User: A tryptophan sits on a helix of bacterial adenylosuccinate lyase, in a site rich in aromatic rings and arginines. I have a nanobody directed at that site, numbered sequentially along its chain, as the target is.

Target: MLHRHLNHQRYTLAAIDDAIARGRWGDWAELRQAALSDPVLLDKIERVCQARTADPYAQRYHFWRHYAQQHRASA

Starting nanobody: QVQLQESGGGLVEAGGSLRLSCLGSGLTGGFFWMGWFRQAPGKEREFVASIDLDTGSTNYADSVKGRFTISRDNAKNTVYLQMSSLKPEDTAVYYCAGLDRGLNNVWGQGTQVTVSS

Computed backbone of the complex, before any changes:
């Protein structure tokens, strides 16, 4: 899992993809907390997810796309 | 083990309405996200609608927005898709999907919806 890469502005698109696709609940909690204070991260999350929404196993990406859209709208 | 079971599919005339149901069973921990996908013959499976089961927030594909409504019965671990103003292009197998608190991706077997002109 991406322990040290979850700090500051170190979420790359690849790190976000890995956290969504292979992360556990704790990794998801860390991503949610980082996104609350960083609208750039919300944009990155949405970009990762929109490339994956046709995937038959895409439940994780649809959850995170919706999360990003909702938090941008309620800012 | 953990299962989602769809029901309510069938044949309906264009302009008509149909309600799909998805029942979860065999669960420990419950779902926090449920949704509907569909797959027409020769096409890739596509997202239709979803609901966050903790907040009640819903999301829809642009092609169904304003015509389809997703809802939940909190007591029954059941999600509904109310489809209105149906078009022939809505013809597909509709799959219920879930994401449980263990982050398991769960799929139902699918239910056929056919919209005739």
């Amino acid at each position: 899992m991406l322990h040290r890469h979850l700090n500051h502005q170190r979420y790359t698109l690849a790190a976000i993809d890995d956290a969504i696709a292979r992360g556990r609940w704790g990794d998801w909690a860390e991503l949610r907390q980082a996104a609350l204070s960083d609208p750039v991260l919300l944009d990155k999350i949405e970009r990762v997810c929109q490339a994956r929404t046709a995937d038959p196993y895409a439940q994780r990406y649809h959850f995170w796309r919706h999360y990003a859209q909702q938090h941008r709208a309620s800012a | 083990q953990v299962q989602l079971q769809e029901s309510g599919g069938g044949l309906v005339e264009a302009g008509g309405s149909l309600r799909l149901s998805c029942l979860g069973s065999g669960l420990t921990g419950g779902f926090f996200w449920m949704g509907w996908f569909r797959q027409a013959p020769g096409k890739e499976r596509e997202f239709v609608a979803s609901i966050d089961l903790d907040t009640g927030s819903t999301n829809y594909a642009d092609s169904v927005k304003g015509r389809f409504t997703i809802s939940r019965d909190n007591a029954k671990n059941t999600v509904y898709l109310q489809m209105s103003s149906l078009k022939p292009e809505d013809t597909a197998v509709y799959y219920c999907a879930g994401l449980d608190r263990g982050l398991n991706n769960v799929w139902g077997q699918g239910t056929q919806v056919t919209v005739s002109s």

How does it sit?

Expert: Every structure here is computed, and every verdict on binding comes from a prediction about the interface, not a measurement. The nanobody's CDR1 and CDR3 lie against the target's W25, W28, Q59, R60 and F63, CDR2 reaches H66 and Q70, and the framework meets P56, Y57 and H62. Each design is compared with the working design, the best so far.

User: What do F32->V in CDR1 and V106->A in CDR3 do?

Expert: The prediction is essentially unchanged, so the start remains the working design. F32 touches the target's W25, W28 and F63, while valine reaches only W25. Position 106 hydrogen-bonds to the target's Q59 through its backbone, which alanine does equally well.

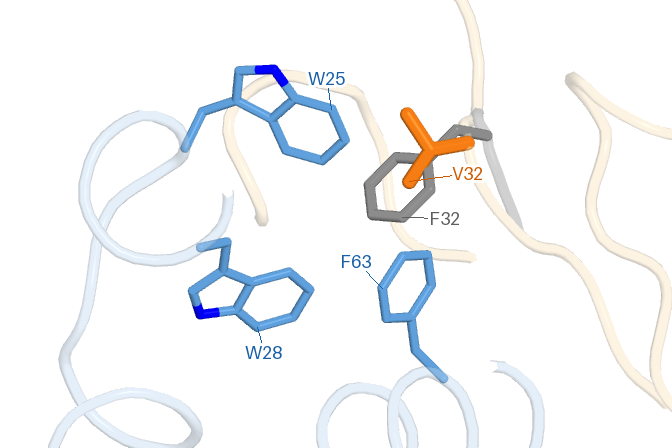
F32->V beside the target's W25, W28 and F63, with the old side chain gray, the new one orange and target residues blue. In every panel, a dashed line is a polar contact in that particular model; the text follows the consensus of the predictions, so the two can differ.

User: And W33->L in CDR1 with L99->W in CDR3?

Expert: That is a large predicted loss. W33 rests on the target's Q59 and F63, and L99 on W28, Q59 and R60. The variant has no reliable placement, so either the missing ring at 33 or the added bulk at 99 could be responsible.

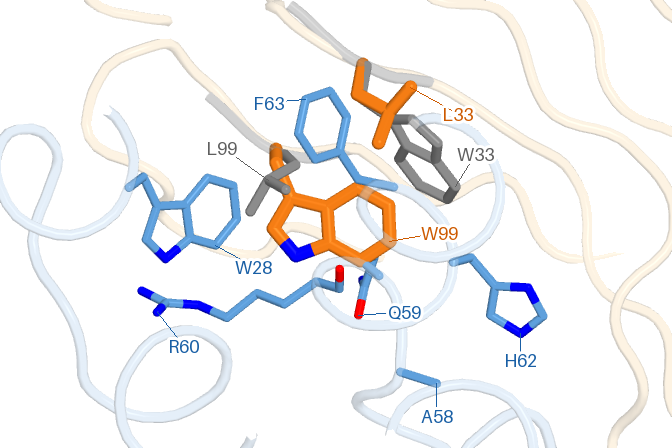
L99->W and W33->L laid onto the earlier pose, near the target's W28, Q59, R60 and F63.

User: What about L99->N alone?

Expert: It underperforms in silico, and its pose is uncertain. Asparagine is close to leucine in size but polar, which suggests that the spot beside the target's W28 prefers a hydrocarbon side chain.

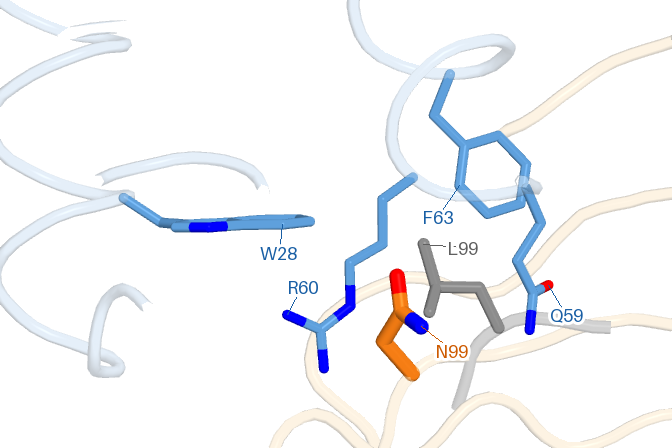
L99->N among the target's W28, Q59, R60 and F63.

User: Suppose W33->L comes with S57->H in CDR2.

Expert: The design underperforms badly in silico, with no dependable pose. Leucine replaces the broad ring lying on the target's F63, and histidine replaces a small hydroxyl that hydrogen-bonds to H66 and Q70. Both designs containing W33->L fare poorly, though neither isolates it.

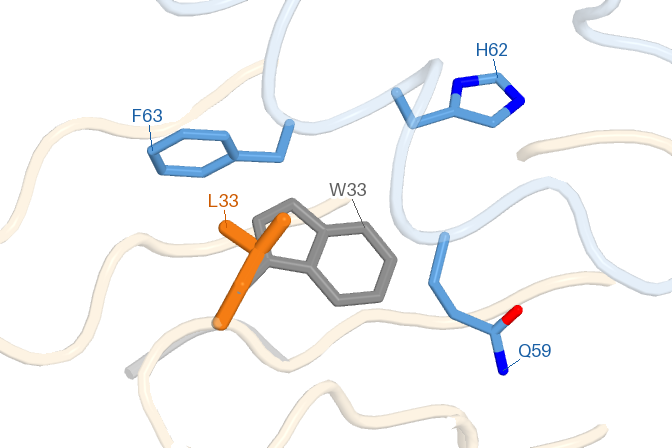
W33->L laid onto the earlier pose, by the target's Q59, H62 and F63.

User: How about S57->N with G98->D in CDR3?

Expert: A large predicted loss follows, and the binder's position is unresolved. Asparagine may not reproduce serine's hydrogen bonds to the target's H66 and Q70. G98 only grazes the target's Q59, but aspartate adds charge and restricts the backbone, so either swap could matter.

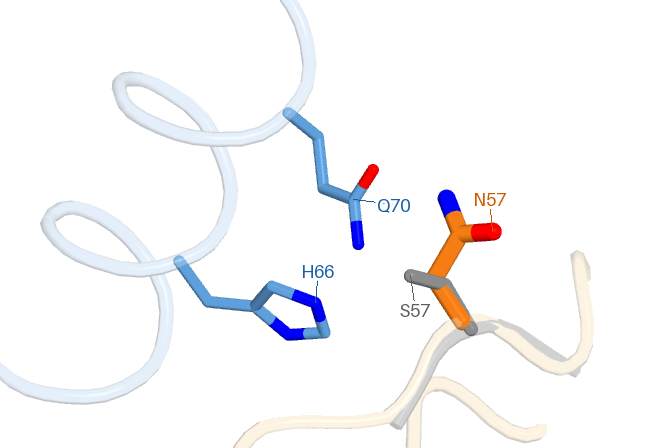
S57->N laid onto the earlier pose, near the target's H66 and Q70.

User: Does W33->I with L99->M change anything?

Expert: Yes, it brings a predicted loss. Both new residues are hydrophobic, yet no trustworthy pose emerges. Greasiness alone is apparently not enough against the target's W28 and F63, and the shape of the ring or the leucine may count.

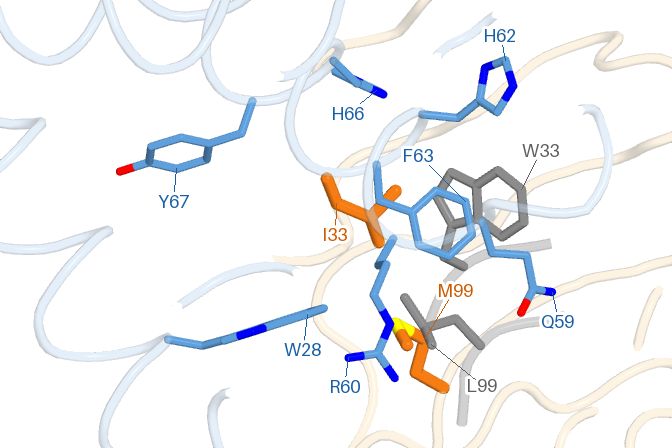
L99->M and W33->I near the target's W28, Q59, R60 and F63.

User: What happens with L103->N and N105->G, both in CDR3?

Expert: They underperform by a wide margin in silico. L103 lies against the target's R24, W25, W28 and R60, with a backbone hydrogen bond to R60, and N105 touches Q59. The variant cannot be placed reliably, plausibly because one swap makes a nonpolar contact polar and the other removes a side chain.

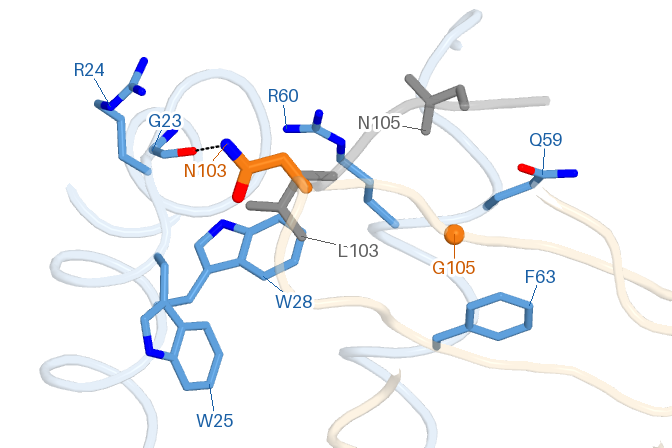
L103->N and N105->G by the target's R24, W25, W28, Q59 and R60.

User: And R101->E in CDR3?

Expert: This gives a large predicted gain and becomes the working design. Either residue only brushes the target's W25, so direct contacts don't explain it. Reversing the charge may suit a surface bearing R24, R32 and R60. The pose also shifts: the binder's F32 leaves the target's F63 and gains A29 and R32, W33 trades Q59 for W28, and F47 comes off H62.

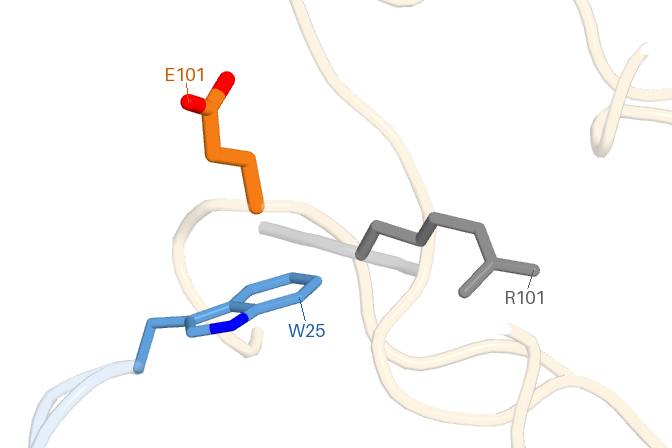
R101->E next to the target's W25.

User: With that in place, what do L99->Y and N105->Q do?

Expert: Together they bring a large predicted loss. Tyrosine keeps leucine's contacts with the target's W28, R60 and F63, adds Q59, and hydrogen-bonds to the backbone of R60. Glutamine stays on Q59 and bonds to the backbones of Y57 and Q59. These added contacts don't account for the result, though fitting larger side chains may carry a cost.

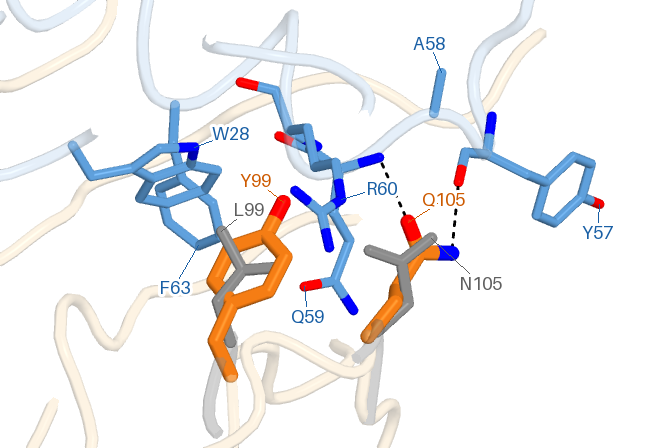
L99->Y and N105->Q among the target's W28, Y57, Q59, R60 and F63.

User: What about F32->A?

Expert: It falls far below the working design in silico and has no settled pose. The ring now spans the target's W25, W28, A29 and R32, which a methyl group cannot cover. Valine was tolerated earlier, so either the shifted pose depends more on the ring or alanine is simply too small.

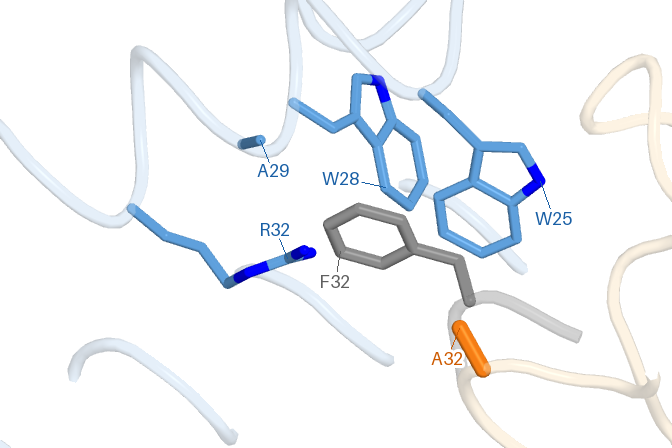
F32->A facing the target's W25, W28, A29 and R32.

User: How do S50->M in CDR2 and N105->D fare?

Expert: The pair outperforms in silico, and both swaps are carried forward. Serine touches only the target's F63, whereas methionine extends across F63, H66 and Y67. Aspartate keeps the Q59 contact and adds a salt bridge to R60. Both make chemical sense, but their shares cannot be separated. Elsewhere, the binder's Q39 gains a hydrogen bond to the target's Y57, and G98 loses one to Q59.

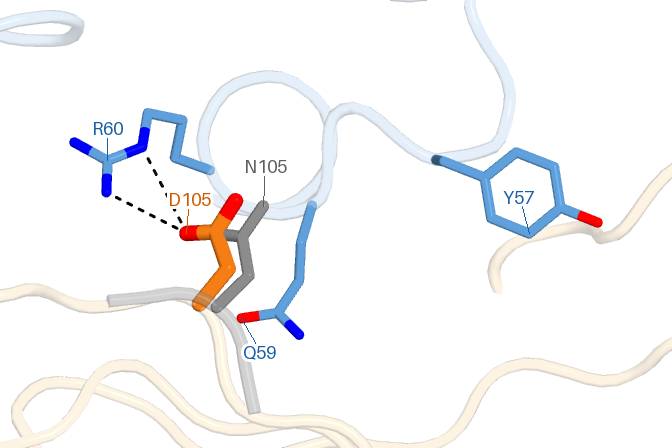
N105->D beside the target's Y57, Q59 and R60.

User: Next, S57->E with D105->F?

Expert: The predicted loss is large, and the pose becomes uncertain. Phenylalanine cannot form aspartate's salt bridge with the target's R60, a likely cost. S57 by now only skims the target's Q70 and H71, but a longer, charged glutamate there may contribute too.

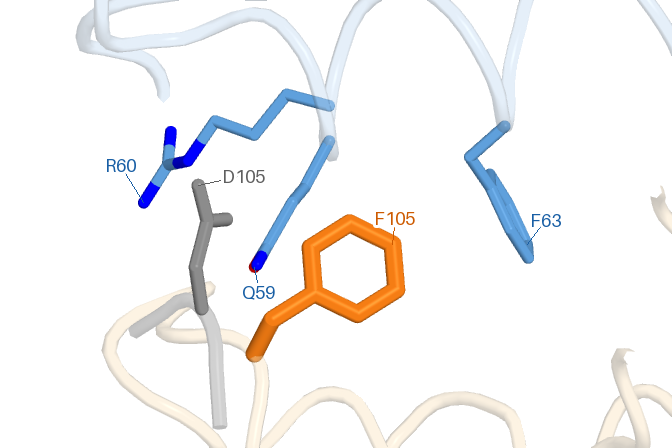
D105->F near the target's Q59, R60 and F63.

User: And F32->I with D54->N in CDR2?

Expert: That design underperforms heavily in silico, with no credible placement. Both original residues engage the target's R32: F32 lies against it as well as W25, W28 and A29, and D54 forms a salt bridge with it. The ring and the charge go together, so neither can be singled out.

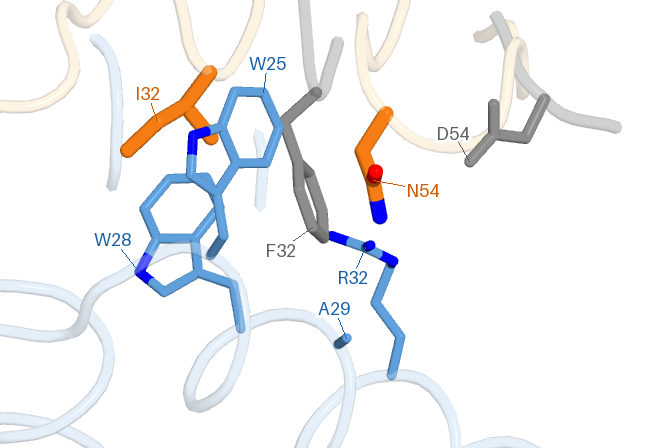
F32->I and D54->N by the target's W25, W28, A29 and R32.

User: What does F31->I in CDR1 do?

Expert: It produces a large predicted loss. Both side chains hardly reach the target's W25, so the local contact offers no explanation. Other contacts rearrange: the binder's W33 loses W28, F37 loses Q59 and Q39 loses Y57, while D54, L99 and E101 pick up new ones. F31 may help hold CDR1 in shape.

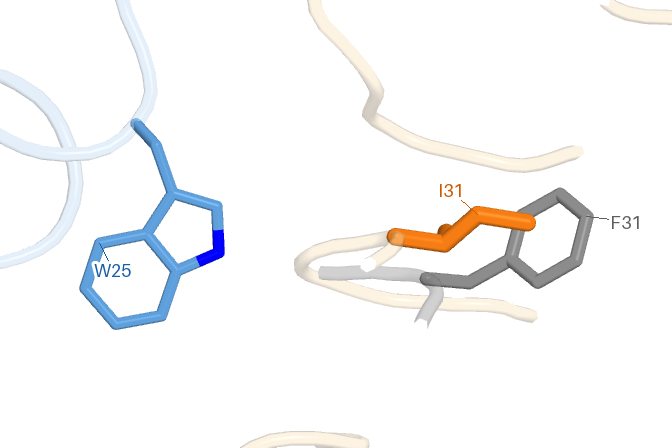
F31->I near the target's W25.

User: How about N59->A in CDR2 with L99->I?

Expert: That is a predicted gain, and it becomes the working design. Alanine gives up asparagine's hydrogen bonds to the target's H66 but still touches H66 and Q70. Isoleucine stays on W28, R60 and F63 and releases Q59. The binder's S57 gains a hydrogen bond to H71 and D105 settles against R60, while Q39 loses its bond to Y57. A better overall fit is plausible, but neither swap earns the credit alone.

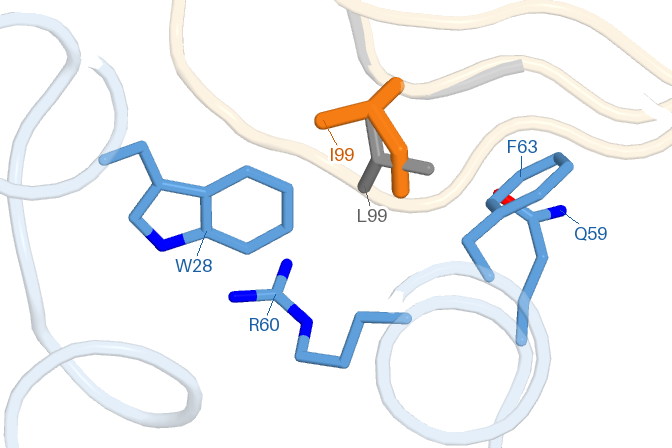
L99->I among the target's W28, Q59, R60 and F63.

User: What comes of D100->N and L103->W, both in CDR3?

Expert: They underperform in silico. Tryptophan keeps the backbone bond to the target's R60 but lies on G23 and R24, abandoning leucine's contacts with W25 and W28, perhaps because it is too big to nestle there. N100 loses aspartate's faint touch on W25, along with a negative charge, although the binder's E101 now rests on that ring.

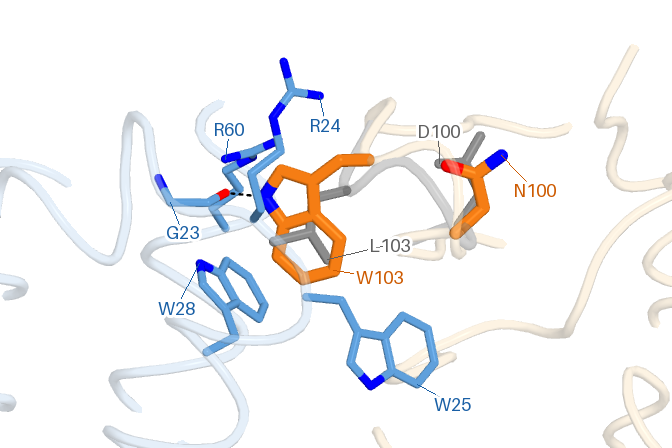
L103->W and D100->N near the target's G23, R24, W25, W28 and R60.

User: And G35->P in CDR1?

Expert: A large predicted loss results, without a reliable pose. Glycine makes only glancing contact with the target's F63. Proline adds a ring and removes a backbone hydrogen-bond donor, so it may crowd F63 or distort the binder's strand.

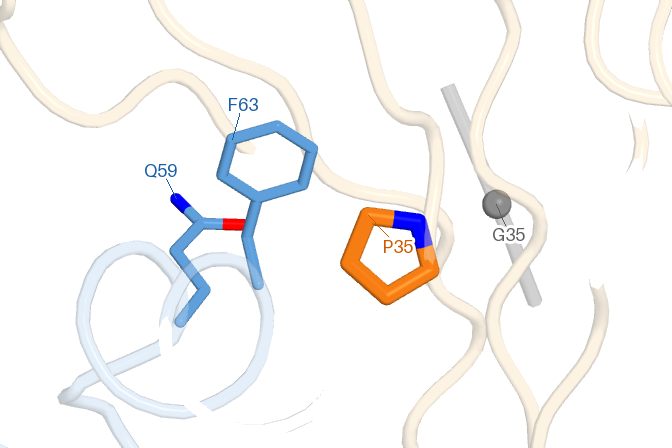
G35->P by the target's Q59 and F63.

User: What about M50->G with D105->T?

Expert: In silico, it underperforms sharply. Glycine loses methionine's reach over the target's F63 and Y67 and scarcely meets H66. Threonine still touches Q59 and R60 but cannot form the salt bridge. The pose shifts, taking the binder's F32 off A29 and R32 and W33 off W28. This supports the value of M50 and D105 as a pair.

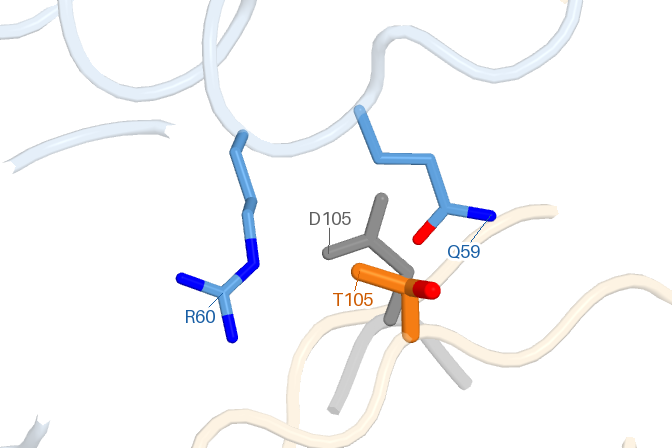
D105->T beside the target's Q59 and R60.

User: Which design is best overall?

Expert: The one carrying S50->M, N59->A, L99->I, R101->E and N105->D. It shows a large predicted gain over the start, and its interface is modelled with confidence.

Final nanobody: QVQLQESGGGLVEAGGSLRLSCLGSGLTGGFFWMGWFRQAPGKEREFVAMIDLDTGSTAYADSVKGRFTISRDNAKNTVYLQMSSLKPEDTAVYYCAGIDEGLNDVWGQGTQVTVSS

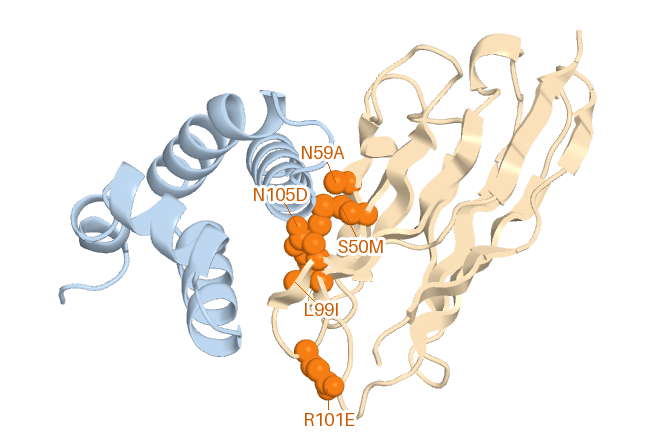
The whole final complex, with the target pale blue, the binder pale orange and side chains that differ from the start as orange spheres.

User: So what does this target want from a binder?

Expert: The predictions favor nonpolar cover for its aromatic residues, with acidic groups near its arginines. On the binder, that means rings at 32 and 33 against the target's W25, W28 and F63, methionine at 50 across F63, H66 and Y67, and medium, branched hydrocarbons at 99 and 103 beside W28. Aspartate at 105 pairs with the target's R60, and D52 pairs with R32 in the final model. Glutamate in place of arginine at 101 is the clearest single predicted gain. Small residues suit 57 and 59, while the backbones of 103 and 106 bond to the target's R60 and Q59.

The predictions disfavor asparagine at 99, alanine at 32, proline at 35 and isoleucine at 31, even though the last two positions hardly touch the target. With less certainty, since these swaps come in pairs, they also argue against bulky rings at 99 or 103, replacing W33, enlarging S57, and removing the charge at 54 or 105.